# Side-chain replacements in a minibinder against a streptococcal DUF1919 protein

The surface covered by the binder consisted mainly of a helical stretch near the N-terminus of the target, a DUF1919 domain-containing protein from Streptococcus. Hydrophobic and basic side chains were interspersed along it, beside a loop bearing tryptophan and phenylalanine. The binder was a 67-residue, three-helix miniprotein.

Target sequence: MNVIKKKYRQLLRLFLNKKNRNAILKNEEPCSIISSNCIGGVILHELGMPFNTPTINLYMEPKSYLTFVSNLQYYLKVPLEEKEVNLGYPVGHLNDEVTIHFLHYENFSQAKYKWEERAKRVNFNRLYFILTDRDGLTQEDAVRFDNLPYENKVLLACSDFPGIKNIHNFGPNYREGESIVDLCQYKSWFSGRRFIDDFDYVDFINNYSLEKSGNHE

Starting binder sequence: SSTPEEEAIEMKILQDGLAELIGIFGKNGDEALKSMSEEDKKAVVKLISILYPLAIKYFVIPDLKKQ

Predicted structure:
Amino acid sequence: MNVIKKKYRQLLRLFLNKKNRNAILKNEEPCSIISSNCIGGVILHELGMPFNTPTINLYMEPKSYLTFVSNLQYYLKVPLEEKEVNLGYPVGHLNDEVTIHFLHYENFSQAKYKWEERAKRVNFNRLYFILTDRDGLTQEDAVRFDNLPYENKVLLACSDFPGIKNIHNFGPNYREGESIVDLCQYKSWFSGRRFIDDFDYVDFINNYSLEKSGNHE
Amino acid sequence: SSTPEEEAIEMKILQDGLAELIGIFGKNGDEALKSMSEEDKKAVVKLISILYPLAIKYFVIPDLKKQ
Repeated sequence: MNVIKKKYRQLLRLFLNKKNRNAILKNEEPCSIISSNCIGGVILHELGMPFNTPTINLYMEPKSYLTFVSNLQYYLKVPLEEKEVNLGYPVGHLNDEVTIHFLHYENFSQAKYKWEERAKRVNFNRLYFILTDRDGLTQEDAVRFDNLPYENKVLLACSDFPGIKNIHNFGPNYREGESIVDLCQYKSWFSGRRFIDDFDYVDFINNYSLEKSGNHE
Repeated sequence: SSTPEEEAIEMKILQDGLAELIGIFGKNGDEALKSMSEEDKKAVVKLISILYPLAIKYFVIPDLKKQ
């Protein structure tokens, strides 16, 4: 029973991912997604793209994420240090200003190695920023995100945030308590679709903008 | 080592098999699975086992090992 469900879902997912990969426009610049949680890494994995970003298999609370991305070049060079907490997974910090939860890492040494190696891969010529409405995101946090000087950013949410332009609203059916549902999860075993598939991340990746002068082509 | 003719045959097997499974499970996979005989379940498992290596061959980008 579970074998049929799992294998069929995997088969469907391989097919769906092939369709999405075929829709990705060729680009010489490697894509770097800076994400507040695992969803950025999932998108890269599903599209068959290398992990040119340190934000893989981890999460940051909104305020840590916002601090991190507000001074990205600086924080990518700050040594990752261990934060001694009893949470059952490694926790790191950058200058006591950014806390990083390495949920899917065996130990801090593994997390530090991967973080620092992947941080070197970030391509500042093709940055995308994803903030997810989880872990206590407030209206103030959403405003701070929307005002960042990045063209290619999105807040993934299940409700409107007044005045926020860079948002994808999945609708209220995607609410789980105070947060949006875990977008990495599958909707059902027989559809092969994840919740994230209701966001057109192929279009998001393809429509990278470098425009900063008001020249519209 | 496979030829264009062999690849065309394999792609047809993959496409036809996937369409059959989608027809079986697509609207309500839980109800479909509940209604299957043990013989039908074995046939579905066998079909999936045939299709999965083909899906890996034709749908997966080979250079994912550097993650």

All structures and binding effects here came from computation, not measurement. Each candidate carried replacements in the binder and was compared with the baseline, the best design up to that point.

## Ser49 to Asp

Ser49 to Asp, when placed in the starting design, shifted predicted binding favorably. The serine, in helix 3, had made no lasting contact, whereas aspartate formed a salt bridge with target Lys7. Pairing this positive charge probably explained the gain, and the candidate became the baseline.

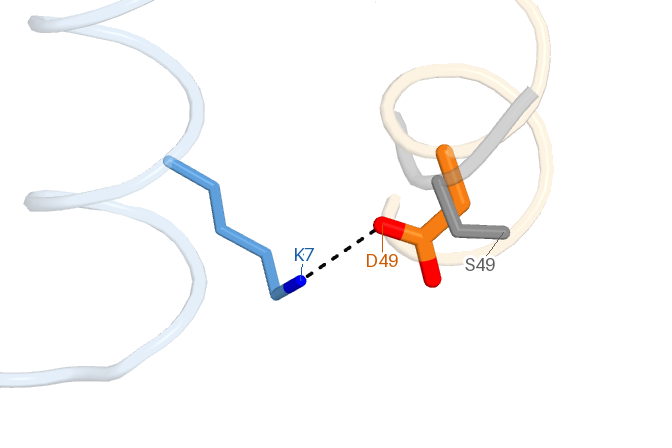
Ser49 to Asp near target Lys7, with the old side chain gray, the new one orange and target residues blue. Each close-up shows one of several predicted models, with close polar atoms joined by dashes; the text follows the consensus of the predictions, so the two can differ.

## Gly29 to Gln, Asp30 to Lys and Tyr52 to Thr

Predicted affinity after these replacements stood far below the baseline's, and no reliable pose emerged. In helix 2, Gly29 had grazed the target's aromatic loop, while Asp30 had paired with target Lys5 and hydrogen-bonded to Trp189. Binder Tyr52 had rested on target Gln10 and Leu14. Charge reversal beside Lys5 was a plausible cause, though not isolated.

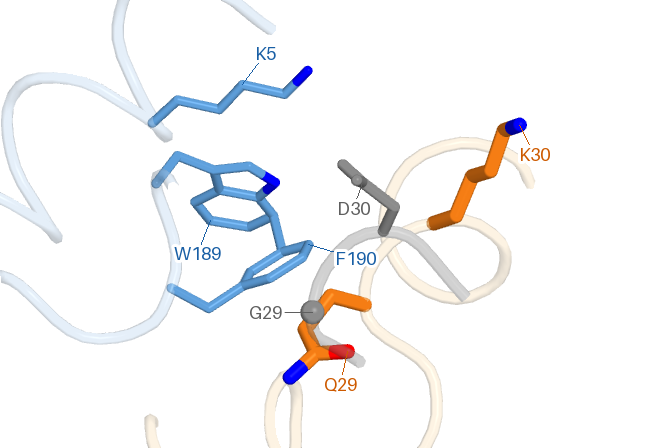
Gly29 to Gln and Asp30 to Lys near target Lys5, Trp189 and Phe190.

## Ala55 to Lys and Ile56 to Pro

In summary, this pair was a large predicted setback, leaving the binding mode uncertain. Ala55 had lightly touched target Leu11 and Leu14, and Ile56 had packed against Leu14. Proline may have distorted helix 3, and lysine's charge may have suited the leucines poorly.

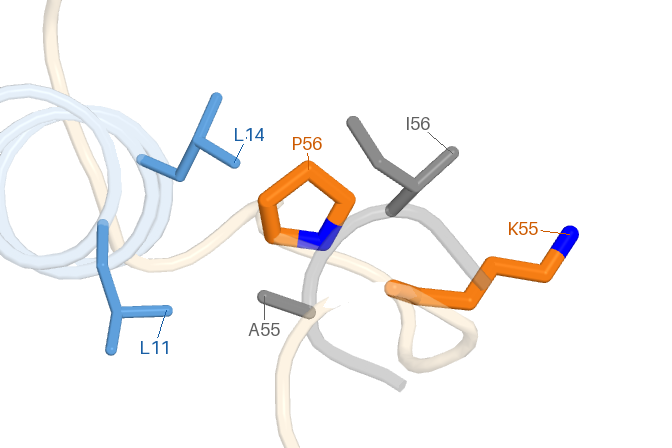
Ala55 to Lys and Ile56 to Pro, overlaid on the earlier pose, near target Leu11 and Leu14.

## Phe25 to Gly, Tyr52 to Trp and Ile56 to Val

These replacements shifted predicted binding very unfavorably, with no dependable pose. Phe25, in helix 1, had contacted target Ile4, Tyr8 and Trp189, and glycine offered no side chain to fill that space. Both other replacements altered residues lying against target Leu14, so the cause remained ambiguous.

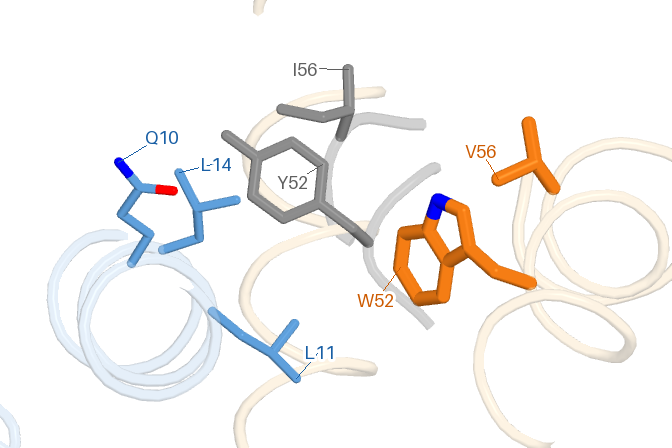
Tyr52 to Trp and Ile56 to Val, overlaid on the earlier pose, near target Gln10, Leu11 and Leu14.

## Gly29 to Val and Tyr58 to Gln

Modelled affinity after this pair fell far below the baseline's. Valine reached target Lys5, Tyr8 and Phe190, but binder Phe25 lost target Ile4 and Trp189, and binder Asp30 lost its hydrogen bond to Trp189. Bulk at position 29 may have displaced these neighbors. In helix 3, Gln58 also gave up the tyrosine's faint contact with target Lys18.

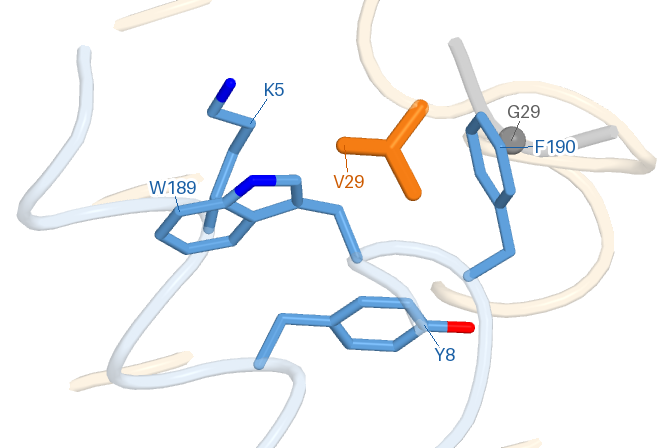
Gly29 to Val near target Lys5, Tyr8, Trp189 and Phe190.

## Leu21 to Phe, Phe25 to Met and Lys27 to Gly

This combination amounted to a major computed setback and could not be placed with confidence. Leu21 and Phe25 had both packed on target Tyr8, while Lys27, in a binder loop, had brushed target Phe190. The helix 1 replacements stayed hydrophobic, suggesting that shape mattered, although glycine could also have loosened the loop.

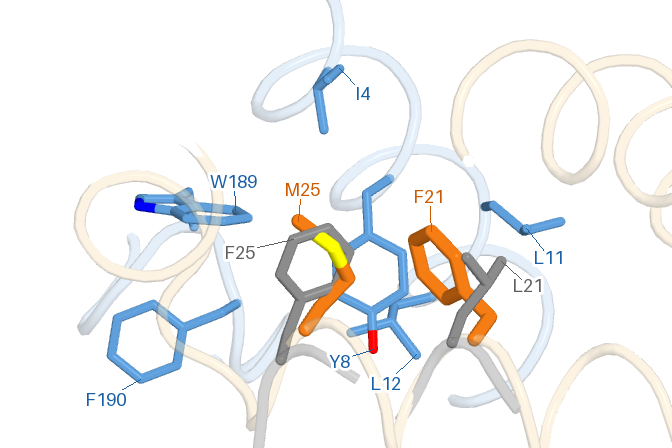
Leu21 to Phe and Phe25 to Met, overlaid on the earlier pose, near target Ile4, Tyr8, Leu11 and Trp189.

## Gln15 to Phe and Val45 to Glu

Placed in the baseline, these replacements moved predicted binding in a favorable direction. Gln15, in helix 1, had lacked a steady partner, whereas the new ring packed against the target's own Phe15. In helix 3, Glu45 preserved valine's contact with target Ile4 and turned packing on Lys7 into a salt bridge.

Elsewhere, binder Ile61 gained contact with target Arg21, binder Phe25 lost target Ile4, and binder Asp63 lost its salt bridges to target Lys18 and Arg21. Either replacement could have driven the net gain, and both were carried forward.

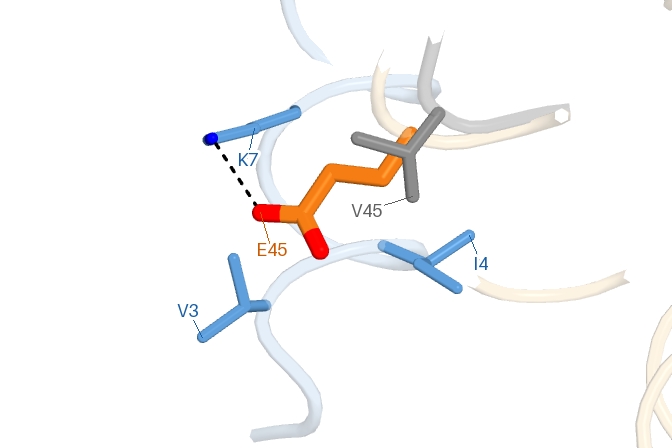
Val45 to Glu near target Val3, Ile4 and Lys7.

## Phe25 to Trp, Asn28 to Val and Leu51 to Val

Computed affinity for this candidate lay far below the baseline's, without a trustworthy pose. Phe25 had sat against target Tyr8 and Trp189, loop residue Asn28 had skimmed target Phe190, and Leu51 had met target Leu11. Tryptophan may have been too large, or valine at 51 too short.

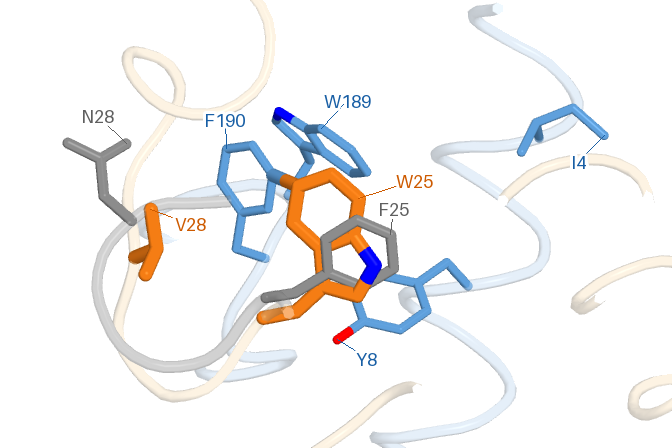
Phe25 to Trp and Asn28 to Val near target Ile4, Tyr8, Trp189 and Phe190.

## Val44 to Trp, Leu51 to His and Tyr52 to Arg

The predicted result of these helix 3 replacements was a severe setback, with no well-defined complex. Val44 had only grazed target Ile4, while Leu51 and Tyr52 had both packed on target Leu11. Polar groups at that leucine, added positive charge beside a basic helix, or tryptophan's bulk could each have contributed.

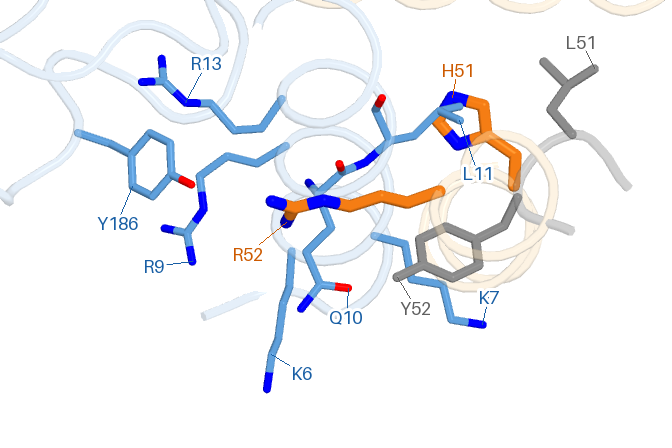
Leu51 to His and Tyr52 to Arg, overlaid on the earlier pose, near target Lys7, Gln10, Leu11 and Arg13.

## Asn28 to Val, Leu51 to Gln and Leu64 to Lys

Together these shifted predicted binding unfavorably. Val28 still skimmed target Phe190 and Gln51 still met target Leu11, though with a more polar side chain. Late in helix 3, Lys64 gave up leucine's packing on target Gly48, and binder Phe59 lost its backbone hydrogen bond to target Arg21. Weaker hydrophobic packing was a possible explanation.

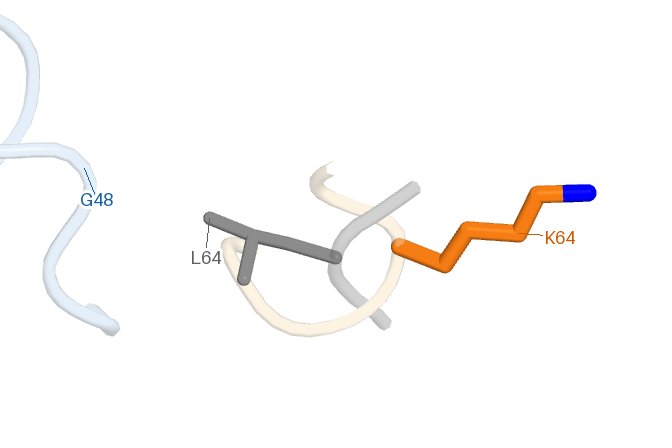
Leu64 to Lys near target Gly48.

## Phe59 to Ala

Predicted affinity after Phe59 to Ala stood below that of the baseline. From helix 3, phenylalanine had spanned target Leu14, Phe15 and Lys18, with a backbone hydrogen bond to Arg21. Alanine retained only Lys18, and binder Ile22 and Ile61 also lost contacts, although Phe25 regained target Ile4. This single replacement suggested that the ring's broad coverage helped.

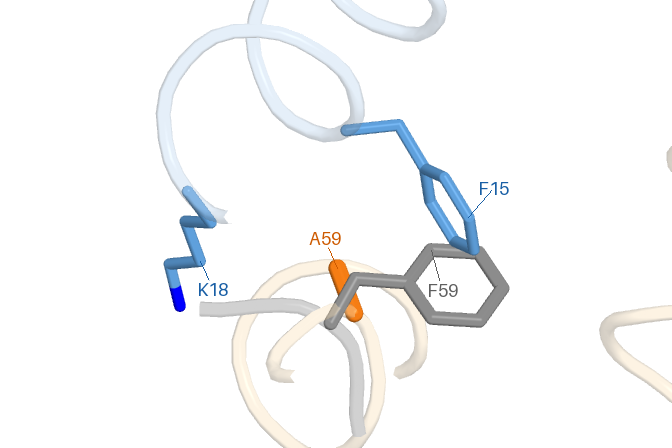
Phe59 to Ala, with the old binder overlaid on the new pose, near target Phe15 and Lys18.

## Asp49 to Glu, Ala55 to Met and Leu64 to Thr

Overall, these were a large modelled setback. Glu49 scarcely reached target Lys7, and both its salt bridge and that of binder Glu45 disappeared. Thr64 stayed on target Gly48. Met55 packed on target Leu11, Leu14 and Phe15, but binder Leu18 lost target Phe15 and binder Phe59 lost target Leu14. Methionine may have crowded its neighbors, and the longer acid may have been poorly positioned.

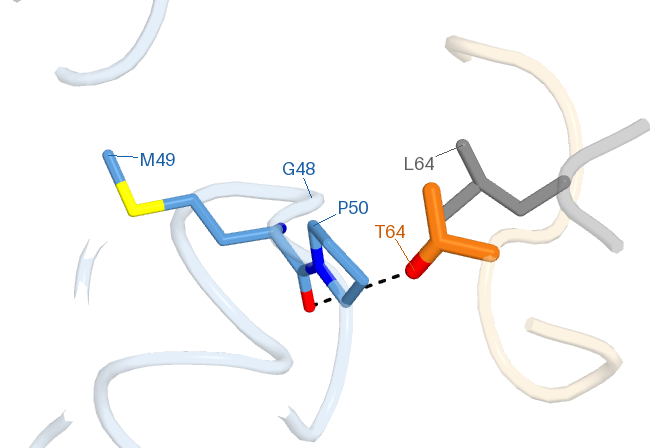
Leu64 to Thr near target Gly48, Met49 and Pro50.

## Leu33 to Asn, Lys41 to Asn and Ala55 to Met

These replacements turned predicted binding sharply for the worse and gave no credible pose. Leu33, in helix 2, had packed on target Ile4, Lys5 and Trp189, and Lys41, in helix 3, had also met Ile4. Short, polar asparagines probably covered this patch poorly, though Met55 near the target's leucines could have shared the blame.

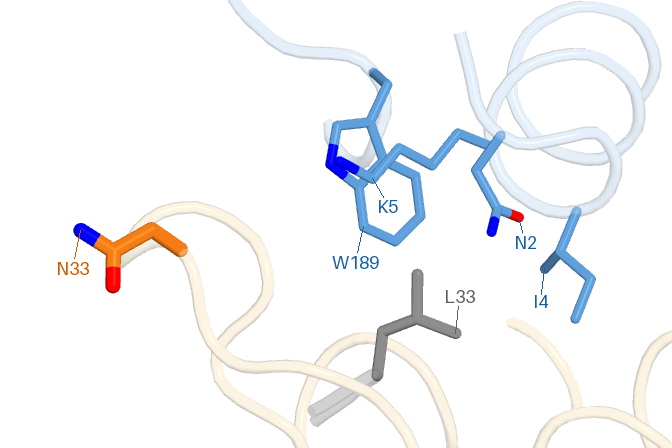
Leu33 to Asn, overlaid on the earlier pose, near target Ile4, Lys5 and Trp189.

## Phe25 to Asn and Ile56 to Ser

Expected affinity after this pair was far beneath the baseline's, and the pose was unresolved. Small polar groups replaced the ring against target Tyr8 and Trp189 and the branched chain against target Leu14. Hydrophobic contact was presumably lost at both sites.

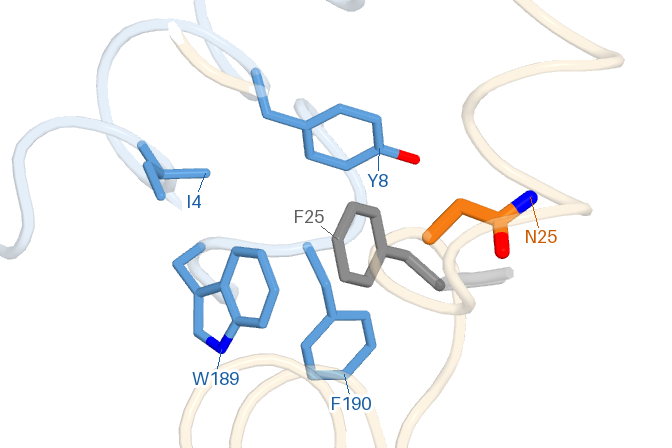
Phe25 to Asn near target Ile4, Tyr8, Trp189 and Phe190.

## Leu18 to His, Asp40 to Glu and Tyr52 to Ile

In sum, these were a predicted improvement. Ile52 kept tyrosine's contacts with target Gln10 and Leu11 and exchanged Leu14 for Lys7. In helix 1, His18 retained target Phe15 but released Leu11. Position 40, in helix 3, made no persistent contact before or after.

Binder Leu14, Asp30 and Asp49 gained packing on target Phe15, Trp189 and Lys7, respectively, while binder Phe59 and Ile61 lost target Arg21 and binder Ile22 lost target Leu12. The binder may have settled more snugly, but the contacts singled out no cause. All three replacements entered the baseline.

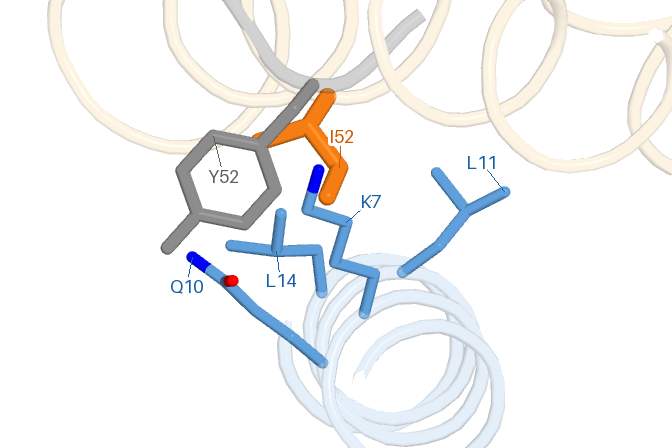
Tyr52 to Ile near target Lys7, Gln10, Leu11 and Leu14.

## Asp30 to Val and Phe59 to Thr

Applied to the baseline, this pair shifted computed binding very unfavorably. Val30 packed on target Trp189 and Phe190 but could not supply aspartate's hydrogen bond to Trp189 or salt bridge to Lys5. Thr59 kept target Lys18 and gained a backbone hydrogen bond to Arg21, but lost Phe15. Binder Phe25, Ile52 and Asp63 also lost contacts. The new interactions apparently did not compensate.

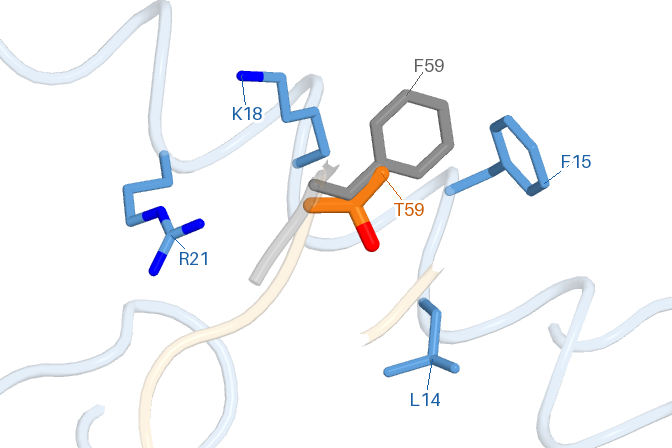
Phe59 to Thr near target Leu14, Phe15, Lys18 and Arg21.

## The best design

The best design combined Gln15 to Phe, Leu18 to His, Asp40 to Glu, Val45 to Glu, Ser49 to Asp and Tyr52 to Ile. Its interface was modelled with confidence, and its predicted binding was far better than the starting design's.

Final binder sequence: SSTPEEEAIEMKILFDGHAELIGIFGKNGDEALKSMSEEEKKAVEKLIDILIPLAIKYFVIPDLKKQ

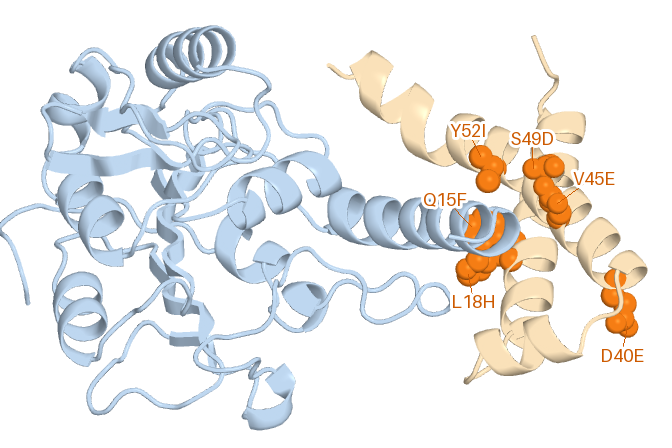
The final complex, with the target pale blue, the binder pale orange and side chains that differ from the start as orange spheres.

## What the predictions favored

The predictions favored acidic side chains facing the target's lysines: binder Asp30 at Lys5, Glu45 and Asp49 at Lys7, and Asp63 at Lys18. Of these, only Asp49 was tested alone.

They also favored close nonpolar packing. Binder Leu21, Phe25 and Leu33 covered the patch formed by target Ile4, Tyr8 and Trp189. Binder Ile48, Leu51, Ile52 and Ile56 followed the target helix from Lys7 to Leu14. Binder Leu14, Phe15, His18 and Phe59 gathered around target Phe15, with the clearest evidence supporting a large ring at 59.

The predictions argued against replacing Phe25 or Asp30, shrinking Phe59, enlarging Gly29 or Ala55, lengthening Asp49, or putting polar residues at 33, 51 or 56. Most of these warnings came from combined replacements, so individual blame remained uncertain.